Scientist: The target is the phage tail assembly chaperone protein, TAC, from Lactobacillaceae: MSKVLGFKSFTLPINGKDEKFSFNMRFSELLDEFVKGTNNGITFEVGLKMVMSKLIMEESPIALRDILLVANHAVGGKLTVKTLNDYFEEDGTDLDALSQMVITNLEETRFTSKVVAAVQKQAAAQ

The starting minibinder is: SEIVEAARRGGLTPQEKREGIENLTSNAGQAIPLIRHARASIARHARQFRAGEISREEYRRLAGGDARNLRRLLRHLRRILRDLAIVIAAPN

Structure prediction before any mutation:
Amino acid sequence: MSKVLGFKSFTLPINGKDEKFSFNMRFSELLDEFVKGTNNGITFEVGLKMVMSKLIMEESPIALRDILLVANHAVGGKLTVKTLNDYFEEDGTDLDALSQMVITNLEETRFTSKVVAAVQKQAAAQ
Amino acid sequence: SEIVEAARRGGLTPQEKREGIENLTSNAGQAIPLIRHARASIARHARQFRAGEISREEYRRLAGGDARNLRRLLRHLRRILRDLAIVIAAPN
């Protein structure tokens, strides 16, 4: 990219590499496309809420995987579903710790923080 | 890393340096809980084995996975800290 520093990003050591992830504007665009491909006619905010609910309330490893995949592609990464599935299936991988790290990053991101807070409030209320 | 490559080629503006330090510091901070969880997992599996809750074969598999994960995370943190040092030292 023409500027070295884009939006805030984080890394995870996957398959011997420091894979990069970001919840930037491109992430929002790609997630919107992903959600609309499976749920026609919904808004980005509603779609993000559905995915966050699956992550937080259902503890879905598939939701976690899809969020990471989209965030990697948002920064030009080439992770595949297979590579992430393999990473998740490794005996030492702690999905709860990864989920919490992802949630924390989404809470700190201006494009997603309000939706994440709303879902967390709903989860706390039962 | 993109920011490290830029630092080596021609330096960073003061803003680029600040943003890089903040991001790398945040990434280091995020790696630490993952390492803590990996160490807790090692301790938990050892306790389960001593209590007879898992077999020796199952313990070897789980402990092997824990060790690989911990080594991976420690190497990852070391790379982040190395990159942070490079960015801090970059000319303006």
């Amino acid at each position: 990219m023409s500027k070295v520093l884009g939006f805030k990003s984080f890394t995870l050591p996957i398959n011997g590499k420091d894979e990069k992830f970001s919840f930037n504007m491109r992430f929002s665009e790609l997630l919107d496309e992903f959600v609309k491909g499976t749920n026609n006619g919904i808004t980005f905010e509603v779609g993000l809420k559905m995915v966050m609910s699956k992550l937080i309330m259902e503890e879905s490893p598939i939701a976690l995987r899809d969020i990471l995949l989209v965030a990697n592609h948002a920064v030009g990464g080439k992770l595949t579903v297979k590579t992430l599935n393999d990473y998740f299936e490794e005996d030492g991988t702690d999905l709860d710790a990864l989920s919490q790290m992802v949630i924390t990053n989404l809470e700190e991101t201006r494009f997603t923080s309000k939706v994440v807070a709303a879902v967390q409030k709903q989860a706390a209320a039962q | 890393s993109e920011i490290v490559e830029a630092a080596r080629r021609g330096g960073l503006t003061p803003q680029e340096k600040r943003e890089g330090i903040e991001n790398l510091t945040s990434n280091a901070g995020q790696a630490i809980p993952l390492i803590r969880h990996a160490r807790a997992s090692i301790a938990r599996h050892a306790r389960q084995f001593r209590a007879g809750e898992i077999s020796r074969e199952e313990y070897r598999r789980l402990a092997g996975g824990d060790a690989r994960n911990l080594r991976r995370l420690l190497r990852h943190l070391r790379r982040i800290l190395r990159d942070l040092a490079i960015v801090i030292a970059a000319p303006n």

Nothing here is measured; every structure and every effect on binding is a model's prediction.

With A6W, L34F, G65R and R72M, would the binder hold the target more firmly?

Colleague: No, it is predicted to hold far less firmly. Originally, binder L34 rests against target A97, and binder R72 touches target P13 and forms a salt bridge with E90. The mutant has no reliable docked position, so no single change can be blamed.

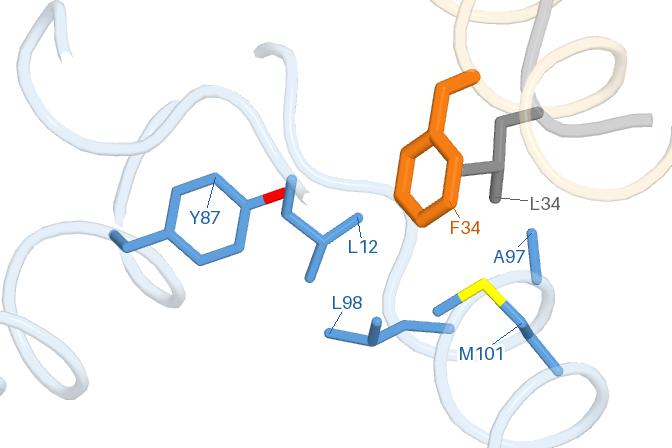
L34F near target A97, L98 and M101, with the old side chain gray, the new one orange and target residues blue. Here and below, any dashes link polar atoms that lie close in one sampled model; the discussion ignores those that don't recur across predictions.

Scientist: Does L34N alone show enhanced affinity over the starting design?

Colleague: No, predicted affinity is greatly diminished, again with no dependable placement. A polar amide probably suits the surface around target A97 much less than leucine does.

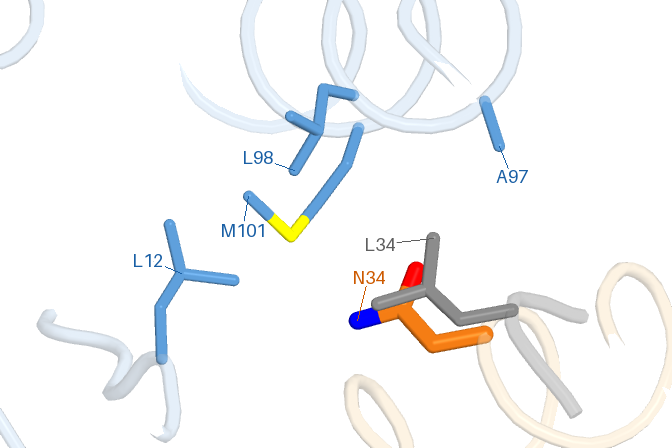
L34N near target L12, A97, L98 and M101.

Scientist: How does Q30N affect binding?

Colleague: It boosts predicted binding greatly and becomes the baseline. Shorter by one carbon, asparagine keeps the contact with target M101 and the hydrogen bond to N105, while adding contact with F10 and a bond to S9's backbone. Binder L34 also reaches target M101, suggesting a snugger fit, although some contacts near the target's N-terminus disappear.

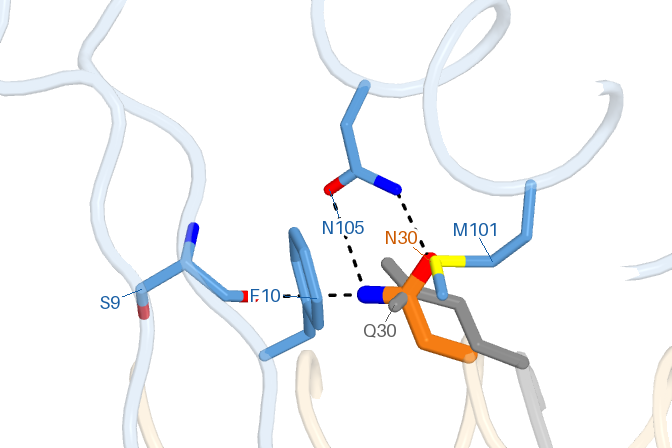
Q30N with target S9, F10, M101 and N105.

Scientist: Would adding N30H, R68E, N69D and I80V tighten the hold?

Colleague: No, the modelled hold is far weaker, with no trustworthy pose. Histidine may not fit where binder N30 did, and the two new acids could repel target D91, but these effects cannot be separated.

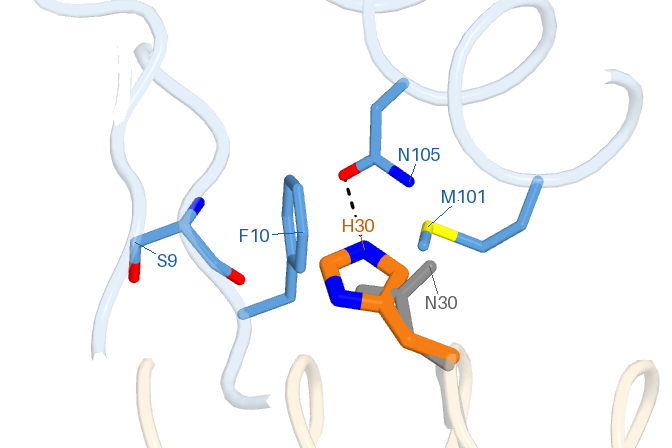
N30H with target S9, F10, M101 and N105.

Scientist: Does H37F enhance affinity over the baseline?

Colleague: No, computed affinity is diminished. Both rings lie against target A97, so the contacts don't explain the drop.

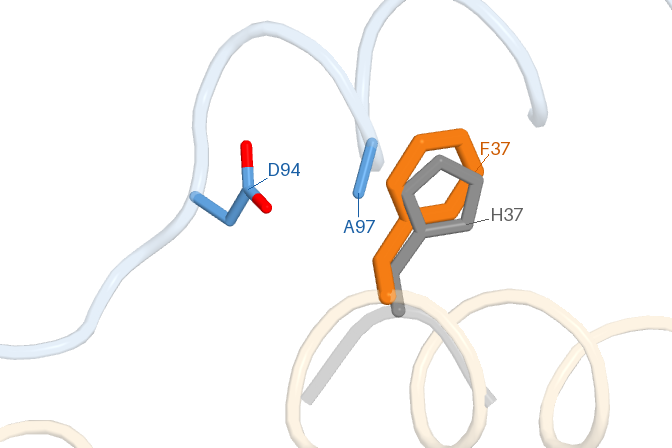
H37F near target D94 and A97.

Scientist: What does S1Q do to binding?

Colleague: It leaves predicted binding about as is, and isn't kept. Neither residue at the binder's tip makes lasting contact with the target.

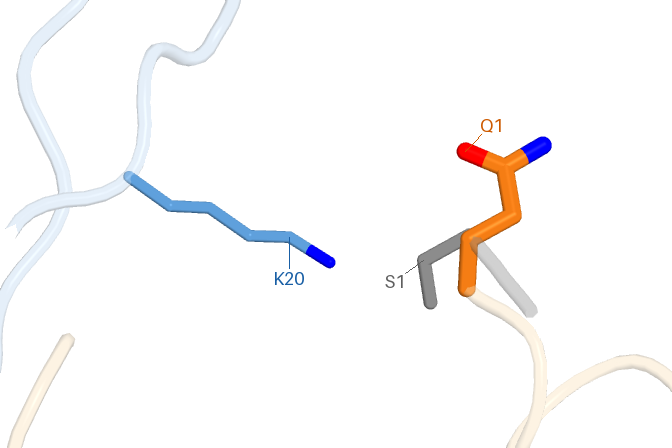
S1Q with target K20.

Scientist: Would R61N with R79K give a firmer grip?

Colleague: No, a looser one is expected. Binder K79 preserves the salt bridge to target D18, but N61 loses the one to target D91, and binder L73 leaves target P13. The missing charge pair is a plausible cause, though it isn't isolated.

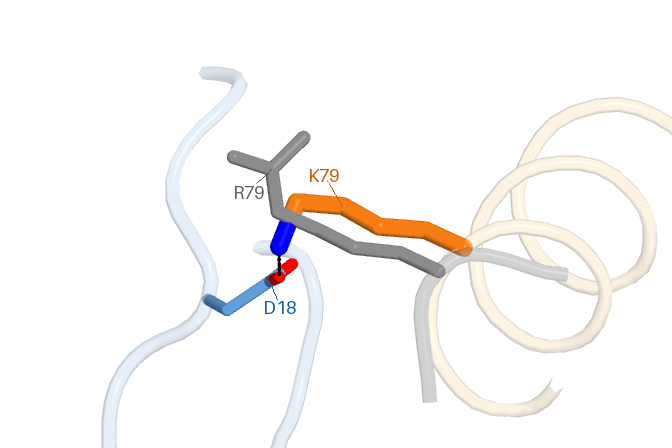
R79K beside target D18.

Scientist: Does the mutant with P33F and H37F have higher affinity?

Colleague: Yes, predicted affinity is enhanced, and both changes join the baseline. Proline made no steady contact, whereas binder F33 covers target A97, Q100 and M101. Binder F37 still meets target A97. Since H37F alone hurt this same baseline, P33F probably drives the gain, by burying more surface and perhaps regularizing the binder's second helix.

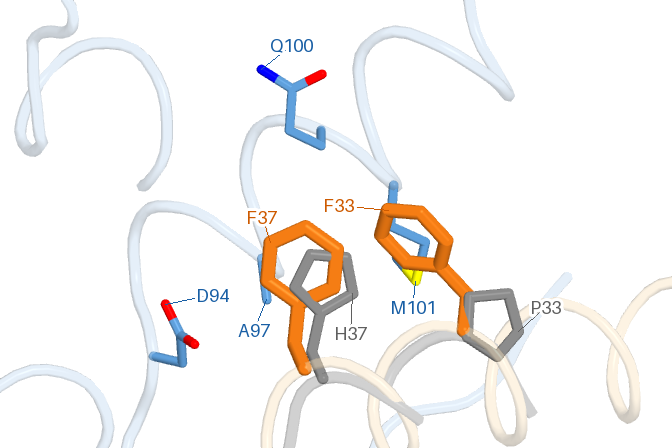
P33F and H37F with target D94, A97, Q100 and M101.

Scientist: How does E57R alter binding?

Colleague: Modelled binding stays about the same, so the baseline stands. Neither side chain engages the target steadily. A salt bridge from binder R68 to target D91 disappears at little apparent cost.

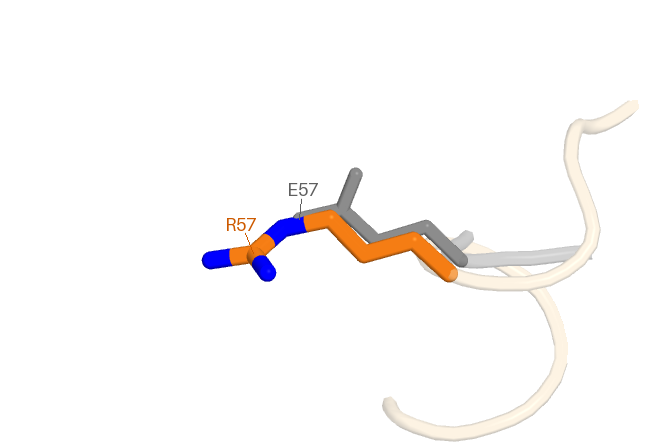
E57R, with no target residue close enough to draw.

Scientist: Would the binder hold on better with Q15D and N27L?

Colleague: No, less well, by prediction. Binder position 15 has no stable contact either way. Binder N27 hydrogen-bonds to the side chain and backbone of target T11. Leucine touches target F10 and T11, but its side chain cannot make those bonds, which likely explains the loss.

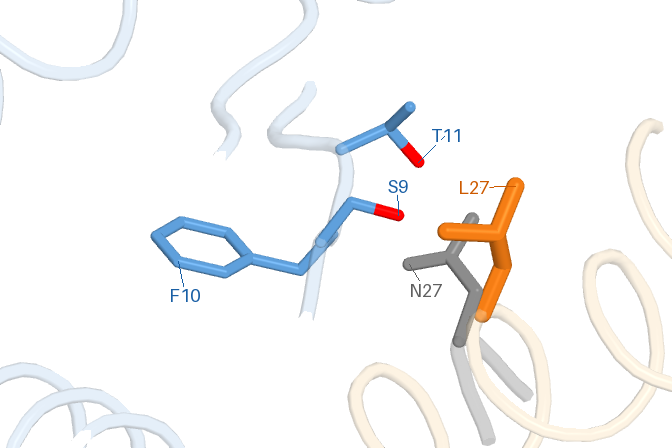
N27L with target S9, F10 and T11.

Scientist: Is affinity enhanced by I3L, Q15E, N23E and R79S?

Colleague: No, it is predicted to fall. Binder E23 gains a salt bridge to target K20, but position 79 trades its bridge to target D18 for a hydrogen bond. Binder N27 shifts its bonds from target T11 to S9 and F10, while binder positions 3 and 15 remain unengaged. The new charge pair apparently doesn't offset the rest.

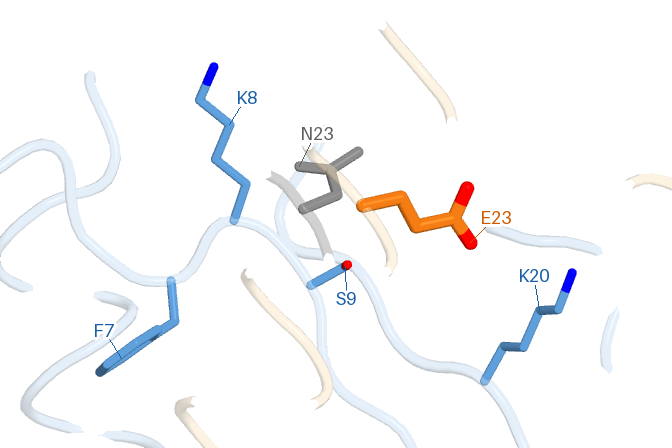
N23E with target F7, K8, S9 and K20.

Scientist: What is the effect of S41A, H76S, R82E and I88R?

Colleague: They boost computed binding, and all four carry forward. Only position 76 contacts the target: serine keeps hydrogen bonds to target T11 and D18, giving up histidine's packing and its bond to T11's backbone. Binder N23, S26 and N27 gain bonds to target S9, while N27 releases target T11. A smaller residue may let the binder resettle, but the other three changes could contribute.

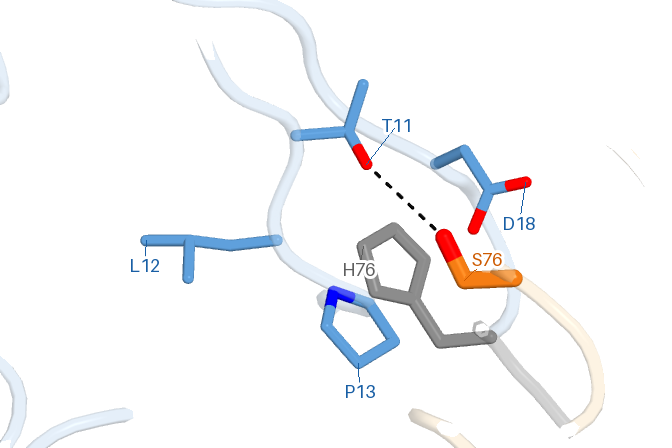
H76S with target T11, L12, P13 and D18.

Scientist: Would N23D, S26A, F33P and F37Y make the hold firmer?

Colleague: No, the predicted hold is far weaker. Proline forfeits binder F33's packing against target Q100 and M101, and binder A26 touches target K8 instead of bonding to S9. Binder D23 still bonds to target S9, and binder Y37 still meets target A97. Losing F33 is a likely contributor, given its earlier benefit.

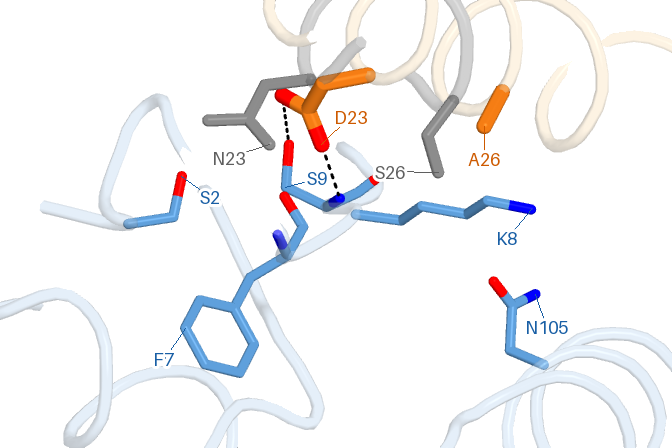
N23D and S26A with target F7, K8, S9 and N105.

Scientist: Does the F33L, R68K, R72V and I80P mutant improve on the baseline's affinity?

Colleague: No, expected affinity drops sharply. Binder L33 reaches target M101 but not Q100, and binder V72 keeps target P13 but loses the salt bridge to E90. Position 68 only grazes the target either way, while proline at 80 may disturb the binder's third helix. Several losses could be adding up.

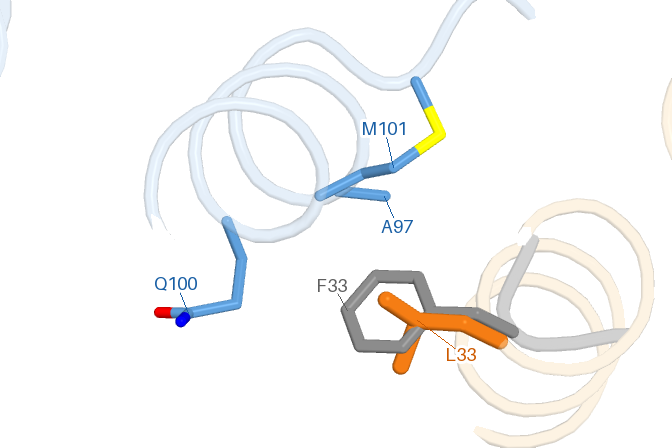
F33L with target A97, Q100 and M101.

Scientist: How does N27R affect binding?

Colleague: It severely erodes predicted binding. Binder N27 nestles against target F10, bonding to its backbone and to S9; with arginine, no convincing complex emerges. Together with the leucine mutant, this suggests the site needs a compact polar group.

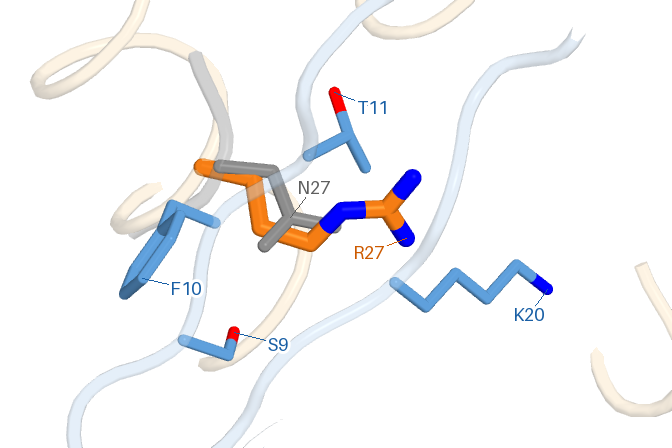
N27R laid onto the earlier design's pose, with target S9, F10, T11 and K20.

Scientist: Would F37L, G65F, L73V and S76N strengthen the grip?

Colleague: No, the modelled grip is far weaker, and the placement is uncertain. Smaller side chains could weaken binder F37's packing on target A97 and Q100, and binder L73's on target P13. Phenylalanine at 65 might crowd target D91 and G92, and asparagine at 76 might upset the bonds to target T11 and D18. None of these is isolated.

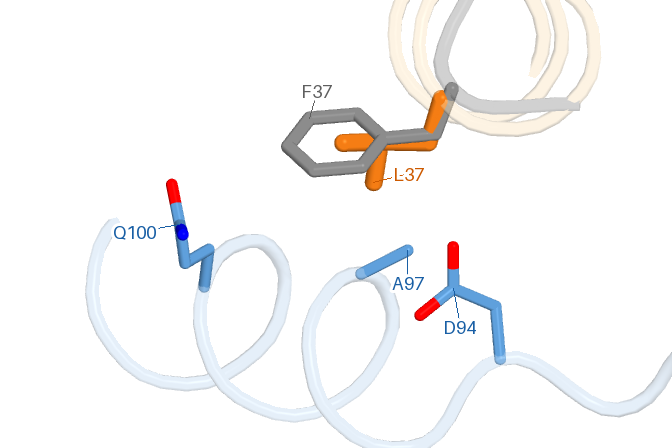
F37L laid onto the earlier design's pose, with target D94, A97 and Q100.

Scientist: Which design comes out best overall?

Colleague: The one carrying Q30N, P33F, H37F, S41A, H76S, R82E and I88R. It has a confidently modelled interface and is predicted to bind far better than the start: SEIVEAARRGGLTPQEKREGIENLTSNAGNAIFLIRFARAAIARHARQFRAGEISREEYRRLAGGDARNLRRLLRSLRRILEDLAIVRAAPN

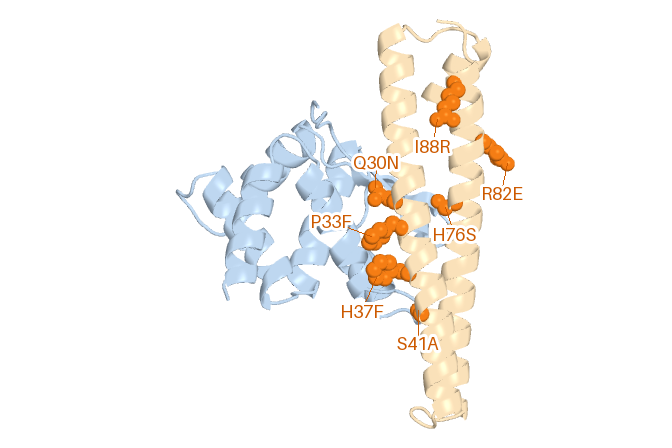
The final complex, with the target pale blue, the binder pale orange and side chains that differ from the start as orange spheres.

Scientist: What does this target want from a binder?

Colleague: On the binder's second helix, the predictions favor short hydrogen-bonding side chains, especially N27 and N30, facing the target strand at S9 and F10. Farther along, they favor hydrophobic F33 and L34 against the target helix spanning A97 to M101. Binder F37 packs there too, but shows no benefit alone.

On the third helix, the favored design pairs binder R61, R72 and R79 with target D91, E90 and D18, respectively. Binder N69 bonds to target G92, binder L73 covers target P13, and the small binder S76 bonds to target T11 and D18. These preferences are less certain because they come from combined changes.

The predictions argue against a polar residue at binder position 34, a greasy or long charged one at 27, proline at 33 and, more tentatively, removing the positive charges that pair with the target's acids.